A single glutamate on a target helix gives this site its most distinctive feature: it offers a negative charge beside a largely greasy helical surface, and the starting binder meets it with an arginine. The target is a DUF6438 domain-containing protein from Gammaproteobacteria, and the binder is a nanobody. The structures and the effects on binding described here are all computed, best guesses from a structure prediction model rather than measurements.

Target sequence: MVCSNNSRLWDKFSAALQFSRAAGVILTNHHRRPIIKKVIYLVVLTLLFGCSDTEQWQPQIERMVADSPTKAQVVSFSRGACYGTCPVYDFYIFPDDNFVFIGRAHVDKIGAYRGTLEAGTFQSLINLVDNNNFLKLSRIGYFGKSNSESATFKCGSYETDHPTVSIGVQLQEMELTVAHNLGCSDFPDEQVLLKMFATFEQVVVLNSKGLI

Starting nanobody sequence: EVQLQASGGGLVQAGGSLRLSCAASGRTDSISTMAWFRQAPGKEREFVTAINLFIGSTSYTDSVKGRFTISRDNAKNTVYLEMNSLKPEDTAVYYCATVDARRSWNPYNPSDVAYWGQGTQVTVSS

Predicted complex (target, then binder):
Amino acid sequence: MVCSNNSRLWDKFSAALQFSRAAGVILTNHHRRPIIKKVIYLVVLTLLFGCSDTEQWQPQIERMVADSPTKAQVVSFSRGACYGTCPVYDFYIFPDDNFVFIGRAHVDKIGAYRGTLEAGTFQSLINLVDNNNFLKLSRIGYFGKSNSESATFKCGSYETDHPTVSIGVQLQEMELTVAHNLGCSDFPDEQVLLKMFATFEQVVVLNSKGLI
Amino acid sequence: EVQLQASGGGLVQAGGSLRLSCAASGRTDSISTMAWFRQAPGKEREFVTAINLFIGSTSYTDSVKGRFTISRDNAKNTVYLEMNSLKPEDTAVYYCATVDARRSWNPYNPSDVAYWGQGTQVTVSS
Repeated sequence: MVCSNNSRLWDKFSAALQFSRAAGVILTNHHRRPIIKKVIYLVVLTLLFGCSDTEQWQPQIERMVADSPTKAQVVSFSRGACYGTCPVYDFYIFPDDNFVFIGRAHVDKIGAYRGTLEAGTFQSLINLVDNNNFLKLSRIGYFGKSNSESATFKCGSYETDHPTVSIGVQLQEMELTVAHNLGCSDFPDEQVLLKMFATFEQVVVLNSKGLI
Repeated sequence: EVQLQASGGGLVQAGGSLRLSCAASGRTDSISTMAWFRQAPGKEREFVTAINLFIGSTSYTDSVKGRFTISRDNAKNTVYLEMNSLKPEDTAVYYCATVDARRSWNPYNPSDVAYWGQGTQVTVSS
């Protein structure tokens, strides 16, 4: 069952996720919880009338929001733009081994698509990031060129016009992100990053036949 | 630079088996996936199978599923292709290939392959 306007549905889904993050910040003020819950509920309701896949996604969105910040679990891989025609997309992986692909540019399919990974893939990727000190890497967060004098990380070498690849990990209350601009090289953790990002990208490519 | 040495090809009767090897040398710390492609006479090089060197996940083209098995020995920087129940349609030059985690990323597409080995001939007689 396929919606005719998948990209519009996933734009709304992406906006709801960003809105949920903003709502989390507002929730630290403690007196805004009822308003945030109503707004999130209204966003979920508007998605219900988009298509039949919207009904399937509405309960998932509600569980993600209702259980946030403590229970949402997702890992993501993103590939950003370069100078030229490299693919630009986001890929979200859930604990039940379902995925969402969002094609943005230079891919065979623009918009949002869903599918299923081989059982155990989510856990394998979690184990991969854990085994490679992802928490430590996430304290730096961005392995690319910085213009700040106070920056502690520097590329040994840098070439412009390369894409940035990113891994995001949301586990309960932990939200970690590591990004690597592929023009940034010659630094201590480079090989660890290349291996992790290549593994995530390989999962994407193997499961995105016809989409990329 | 990475160098790939493929071996193990030969002539076999239909229903038989062969084992191919591909040993990698040089700057092997940058490779992420090793793959096998094949090229039959007069046809384009096509994807056969791949294995991720970090988590061991595999992929196979439909025509070889259940008959071919890719495996790895990371200590030797080597992948193997066990080919069973061989058919005349499997006759081809078999190439091992890899993608570079920094510059190429799609092992299904020959144009994205970073390094090619020389081929090894597999011939399956009827």

Numbering runs sequentially along each chain, not by an antibody scheme. The glutamate is target Glu190, in a modelled salt bridge with binder Arg102 in CDR3. Around it, CDR3 also covers target Leu194, Gln202, Val205 and Leu206, while CDR2 rests on Lys195, Thr199 and Leu206. In CDR1, Thr33 hydrogen-bonds to Gln202. Each round below changes the baseline, meaning the best design so far.

## Round 1: p.Ala101Ile

Assuming the binder acquires p.Ala101Ile, its complex with the target is predicted to be far more stable, and the replacement enters the baseline. Position 101 is in CDR3, against target Leu194. Both side chains touch that leucine, but isoleucine is larger and probably buries more greasy surface. Nearby, binder Ser104 gains a hydrogen bond to target Glu201, while Trp105 and Tyr108 give up some packing.

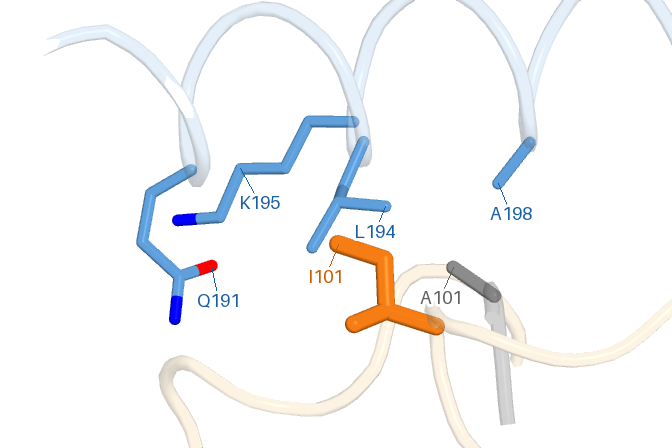
Close-up of p.Ala101Ile, with the old side chain gray, the new one orange and target residues Gln191, Leu194, Lys195 and Ala198 blue. Dashes in these pictures mark polar contacts in a single prediction; the text counts only contacts that most of the models share.

## Round 2: p.Ser104Leu

Entry for the p.Ser104Leu variant: predicted to be an equivalent binder, so the baseline stays as it is. In CDR3, Ser104 hydrogen-bonds to target Glu201. Leucine cannot make that bond with its side chain and instead packs against Glu201 and Arg79. The exchange of a polar contact for a greasy one seems roughly even.

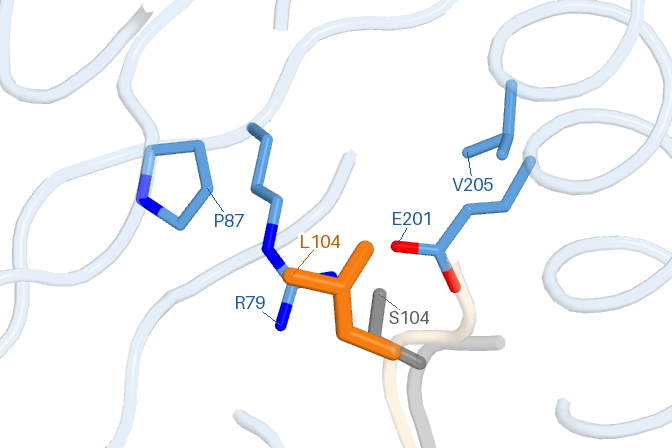
Close-up of p.Ser104Leu near target residues Arg79, Pro87, Glu201 and Val205.

## Round 3: p.Ile101Pro

Binding-wise, the p.Ile101Pro variant is predicted to be impaired, and the baseline keeps isoleucine. Proline leaves target Leu194 and rests on Ala198 instead. Binder Trp105 picks up contacts with Arg79, Pro87 and Ile212, but Ser104 loses its hydrogen bond to Glu201. Proline's smaller greasy surface probably fills this spot less well.

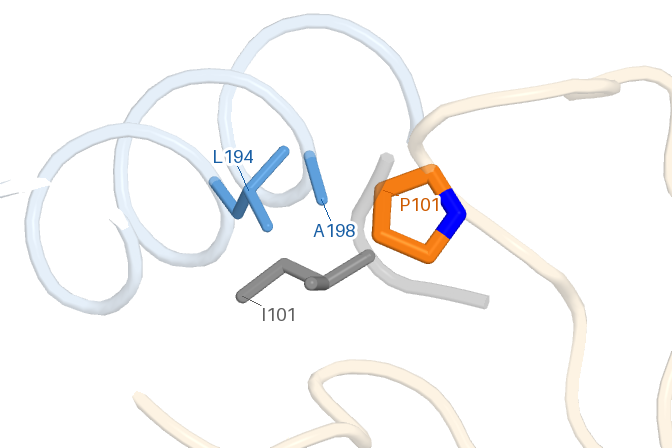
Close-up of p.Ile101Pro near target residues Leu194 and Ala198, with the old binder laid onto the new pose.

## Round 4: p.Asn52Tyr with p.Arg102Ile

Introduced together into the binder, p.Asn52Tyr and p.Arg102Ile give a predicted affinity that is compromised, and neither is carried forward. Asn52, in CDR2, packs on target Thr199 and hydrogen-bonds to Gln202; tyrosine packs on Gln202, Val205 and Leu206. In CDR3, Arg102 holds the salt bridge to Glu190, whereas isoleucine only brushes Leu182 and Leu194. The whole pose shifts. The lost charge pairing is a likely cost, since isoleucine is uncharged, but the two replacements are not separated.

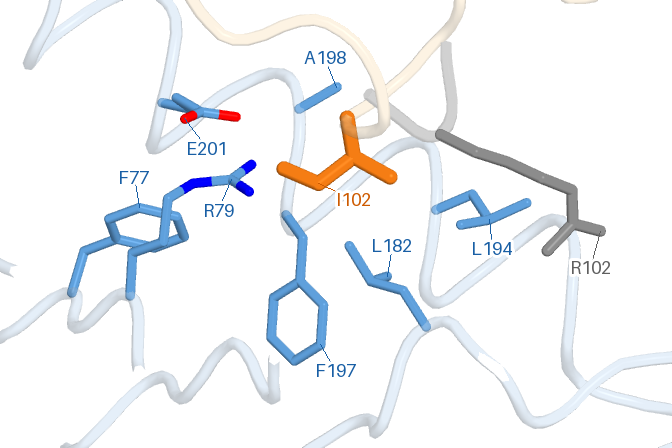
Close-up of p.Arg102Ile near target residues Phe77, Arg79, Leu182, Leu194, Phe197, Ala198 and Glu201, with the old binder laid onto the new pose.

## Round 5: p.Thr33Gln

Assuming the binder acquires p.Thr33Gln, the complex is predicted to be far less stable, and the baseline is unchanged. Thr33 sits in CDR1 and both packs on and hydrogen-bonds to target Gln202. Glutamine keeps both contacts, yet the bond between binder Ser104 and target Glu201 disappears. The longer side chain may be harder to accommodate here.

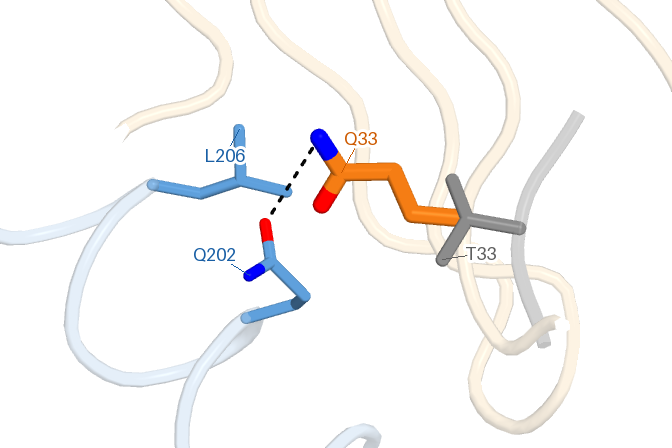
Close-up of p.Thr33Gln near target residues Gln202 and Leu206.

## Round 6: p.Ile101Thr

Entry for the p.Ile101Thr variant: predicted to be an impaired binder, so Ile101 stays in the baseline. Threonine, like the proline tried here, trades contact with target Leu194 for contact with Ala198. Its hydroxyl makes it more polar than isoleucine, which probably suits this greasy patch less.

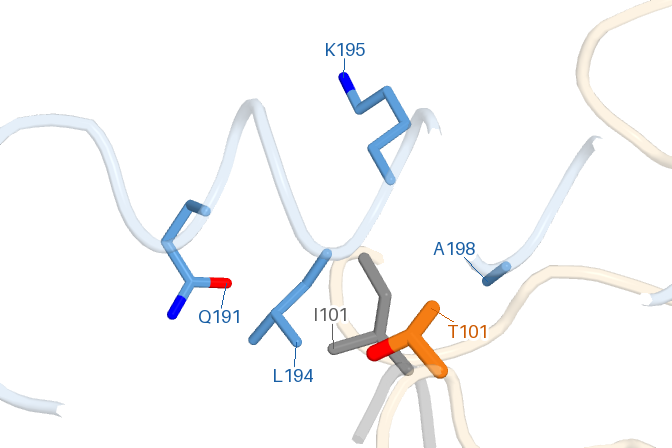
Close-up of p.Ile101Thr near target residues Gln191, Leu194, Lys195 and Ala198.

## Round 7: p.Ser57Ala

Binding-wise, the p.Ser57Ala variant is predicted to be improved, and alanine joins the baseline. Ser57, in CDR2, has no steady contact with the target, and Ala57 only grazes Val203. A less polar side chain may sit more easily near that valine, but so faint a contact does not really account for the gain.

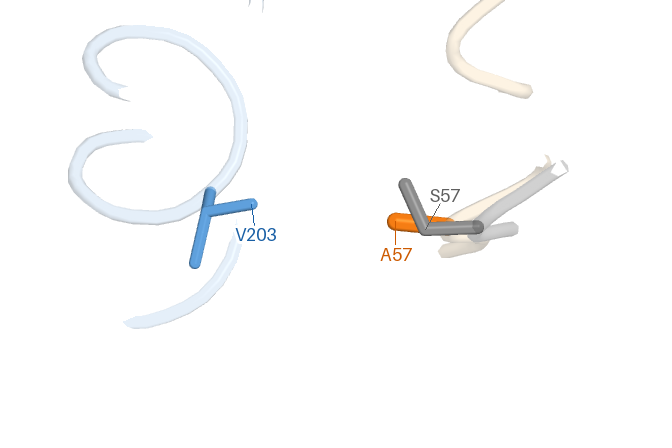
Close-up of p.Ser57Ala near target residue Val203.

## Round 8: p.Trp105Thr

Introduced into the binder, p.Trp105Thr gives a predicted affinity that is compromised, and the baseline keeps tryptophan. In CDR3, Trp105 now has only light contact with target Glu201, Gln202 and Val205. Threonine packs on Ala198, Glu201 and Gln202, while neighbouring Pro107 loses Val205. On contacts alone the result is not obvious; the loss of a large aromatic surface may matter.

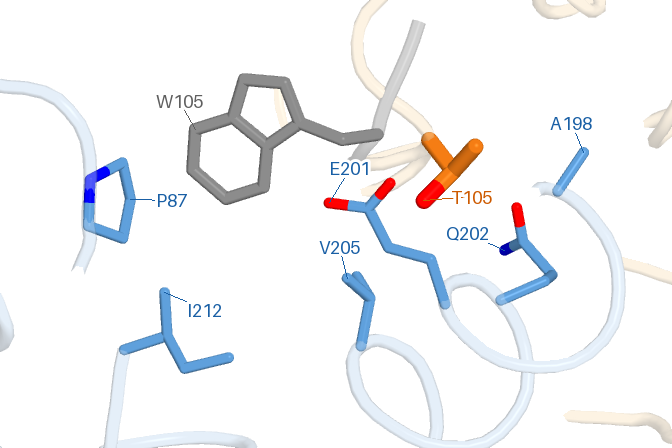
Close-up of p.Trp105Thr near target residues Pro87, Ala198, Glu201, Gln202, Val205 and Ile212.

## Round 9: p.Ala57Gly with p.Ser59Ile

Assuming the binder acquires p.Ala57Gly and p.Ser59Ile together, the complex is predicted to be far less stable, and both are left out of the baseline. In CDR2, Ala57 grazes target Val203 and Ser59 packs on Leu206. With both replaced, the model cannot place either residue reliably, so the contacts give no dependable reason. Nor can the loss be assigned to one of the two.

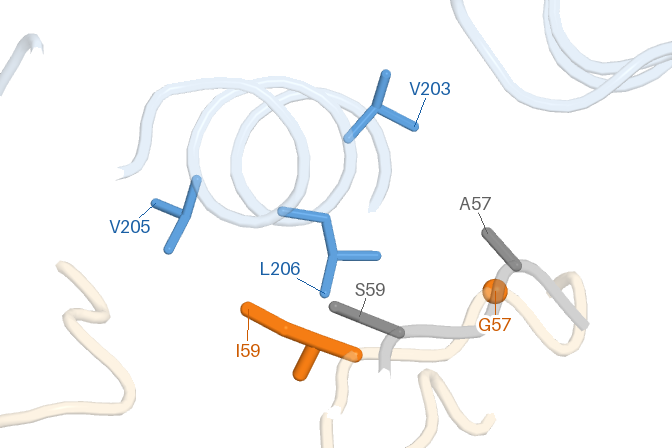
Close-up of p.Ser59Ile and p.Ala57Gly near target residues Val203, Val205 and Leu206.

## Round 10: p.Asn52Thr

Entry for the p.Asn52Thr variant: predicted to be an improved binder, and threonine enters the baseline. Asn52 packs on target Thr199; Thr52 lightly meets Gln202 and Leu206 instead. Elsewhere, the backbone of binder Thr58 gains a hydrogen bond to Glu118 and Trp105 packs on Gln202, though Thr33 loses its bond to Gln202. The gain may come more from these neighbours than from Thr52's own weak contacts.

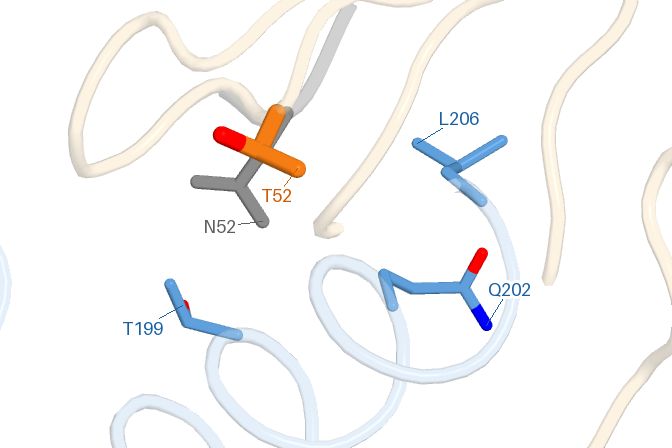
Close-up of p.Asn52Thr near target residues Thr199, Gln202 and Leu206.

## Round 11: p.Ser32Thr

Binding-wise, the p.Ser32Thr variant is predicted to be impaired, and the baseline retains serine. Ser32, in CDR1, lies lightly against target Ala198 and Gln202. Threonine packs more firmly on Ala198, and neighbouring Thr33 regains its hydrogen bond to Gln202. These contacts look favourable, so they do not explain the decline.

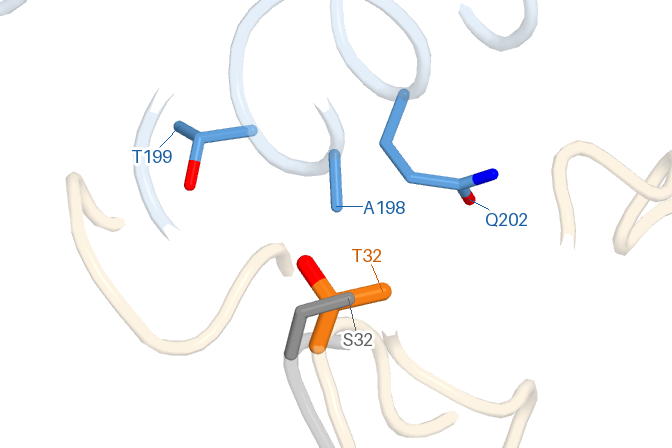
Close-up of p.Ser32Thr near target residues Ala198, Thr199 and Gln202.

## Round 12: p.Val99Gln with p.Asn106Lys

Introduced together into the binder, p.Val99Gln and p.Asn106Lys give a predicted affinity that is improved, and both enter the baseline. Both positions are in CDR3. Residue 99 has no steady target contact before or after. Asn106 only skims target Val205, whereas Lys106 packs on Val205 and Ile212 and its side chain hydrogen-bonds to the backbone of Ile212. Lysine's longer, charged side chain plausibly helps, but the pair is not tested apart.

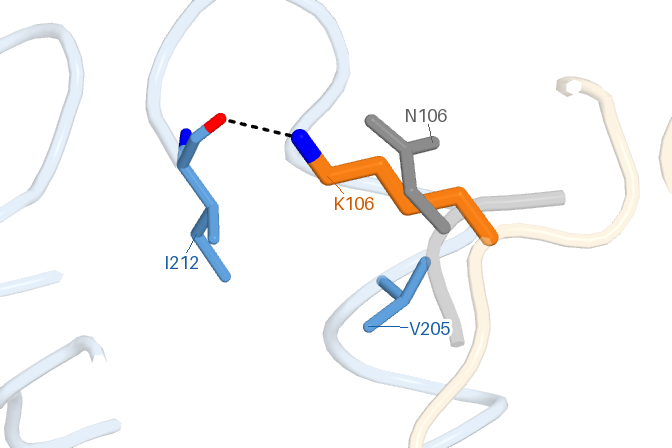
Close-up of p.Asn106Lys near target residues Val205 and Ile212.

## Round 13: p.Tyr108Lys

Assuming the binder acquires p.Tyr108Lys, the complex is predicted to be far less stable, and tyrosine stays in the baseline. In CDR3, Tyr108 packs on target Val205 and Lys209. Lysine leaves both and forms a salt bridge with the target's Asp108, as the whole pose shifts and Thr33 loses Gln202. The new charge pair apparently does not repay the lost aromatic packing.

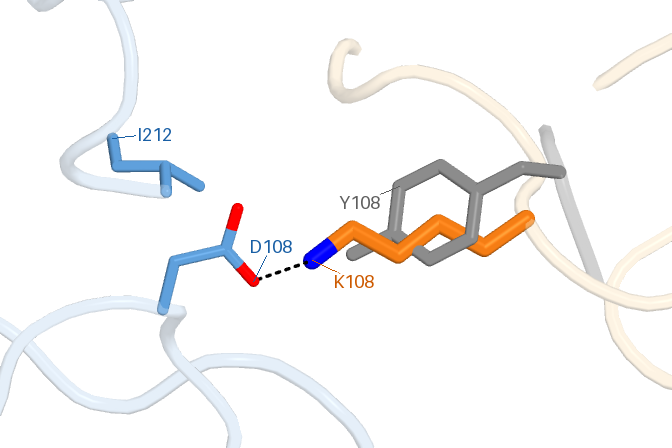
Close-up of p.Tyr108Lys near target residues Asp108 and Ile212, with the old binder laid onto the new pose.

## Round 14: p.Phe54Tyr

Entry for the p.Phe54Tyr variant: predicted to be an impaired binder, so the baseline keeps phenylalanine. Residue 54, in CDR2, packs on target Lys195 with either side chain. The contacts therefore do not explain the result; tyrosine's added hydroxyl may simply be unwelcome here.

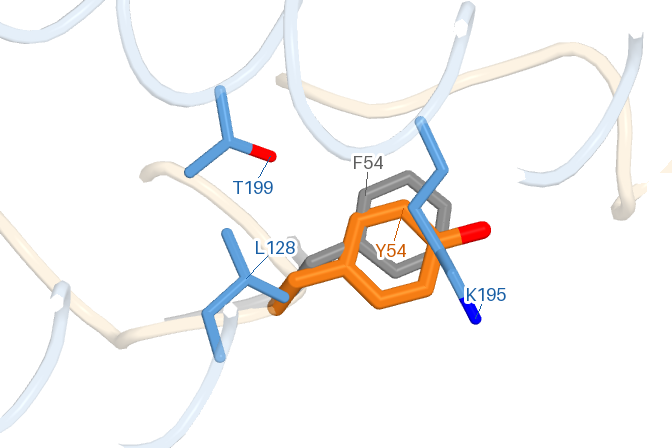
Close-up of p.Phe54Tyr near target residues Leu128, Lys195 and Thr199.

## Round 15: p.Asp29Arg with p.Pro107Trp

Binding-wise, the variant with p.Asp29Arg and p.Pro107Trp is predicted to be strongly impaired, and neither replacement is kept. In CDR1, the backbone of Asp29 hydrogen-bonds to target Gln191, which Arg29 barely reaches. In CDR3, Pro107 packs on Gln202 and Leu206; Trp107 packs on Gln202 and Val205 and hydrogen-bonds to Gln202. Trp105 loses its contacts with Gln202, and Lys106 its bond to Ile212. The bulky tryptophan may disturb these neighbours, but the pair leaves the blame undivided.

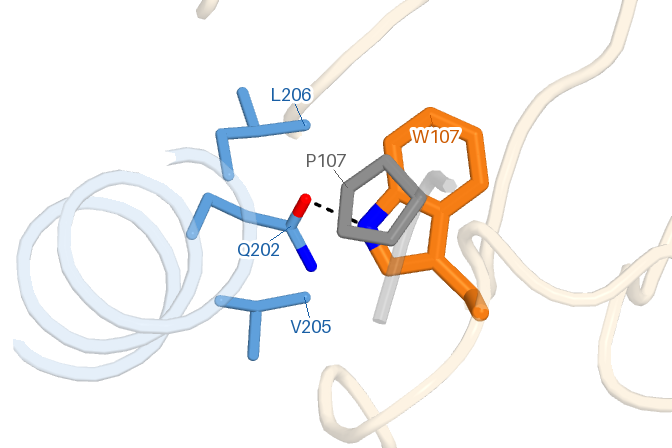
Close-up of p.Pro107Trp near target residues Gln202, Val205 and Leu206, with the old binder laid onto the new pose.

## Round 16: p.Trp105Thr

Introduced into the present baseline, p.Trp105Thr gives a predicted affinity that is compromised, as it does in the earlier background, and Trp105 remains. The backbone hydrogen bond from residue 105 to target Gln202 survives, but the side chain's packing on Gln202 is lost. Threonine probably offers too little surface to replace the aromatic ring system.

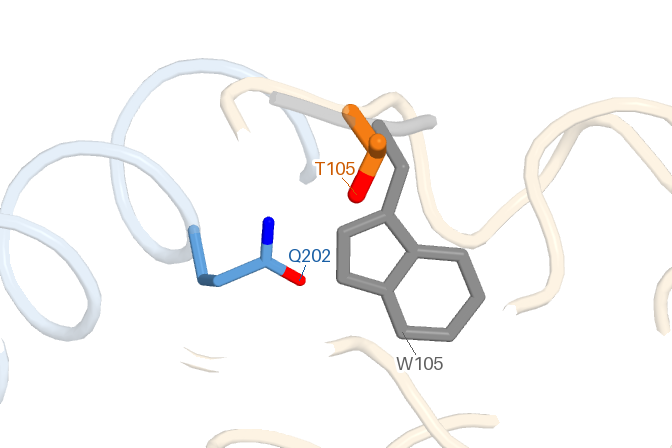
Close-up of p.Trp105Thr near target residue Gln202.

## The resulting design

The best design overall is the baseline left by round 12. It carries Thr52, Ala57, Gln99, Ile101 and Lys106, and its predicted binding is far better than that of the starting nanobody.

Final nanobody sequence: EVQLQASGGGLVQAGGSLRLSCAASGRTDSISTMAWFRQAPGKEREFVTAITLFIGATSYTDSVKGRFTISRDNAKNTVYLEMNSLKPEDTAVYYCATQDIRRSWKPYNPSDVAYWGQGTQVTVSS

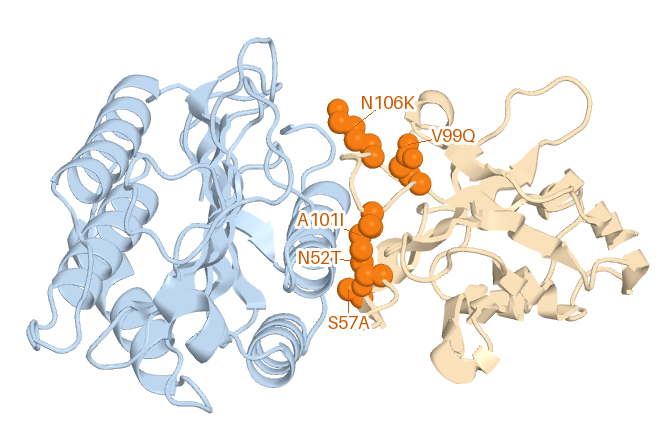
The whole final complex, with the target pale blue, the binder pale orange and the side chains that differ from the start as orange spheres.

## What this target wants from a binder

The predictions favor a CDR3 that combines greasy bulk with well-placed charge. At binder position 101, beside target Leu194 and Ala198, isoleucine is preferred to alanine, proline and threonine. Position 105 favors tryptophan over threonine in both backgrounds, and position 108 favors tyrosine over lysine. Arg102 suits target Glu190, though its loss is seen only alongside a change at position 52. Lys106 reaches Ile212 well, but shares its credit with Gln99. Position 104 tolerates serine or leucine.

In CDR1 and CDR2, the predictions favor compact side chains at several positions: Ser32, Thr33 facing Gln202, Thr52 and Ala57. Phe54 is preferred to tyrosine over Lys195. The things to avoid are a longer side chain at 33, extra polarity at 54 or 101, and loss of the aromatic at 105 or 108. The paired changes at 57 and 59, and at 29 and 107, also look unfavorable, without showing which member is at fault.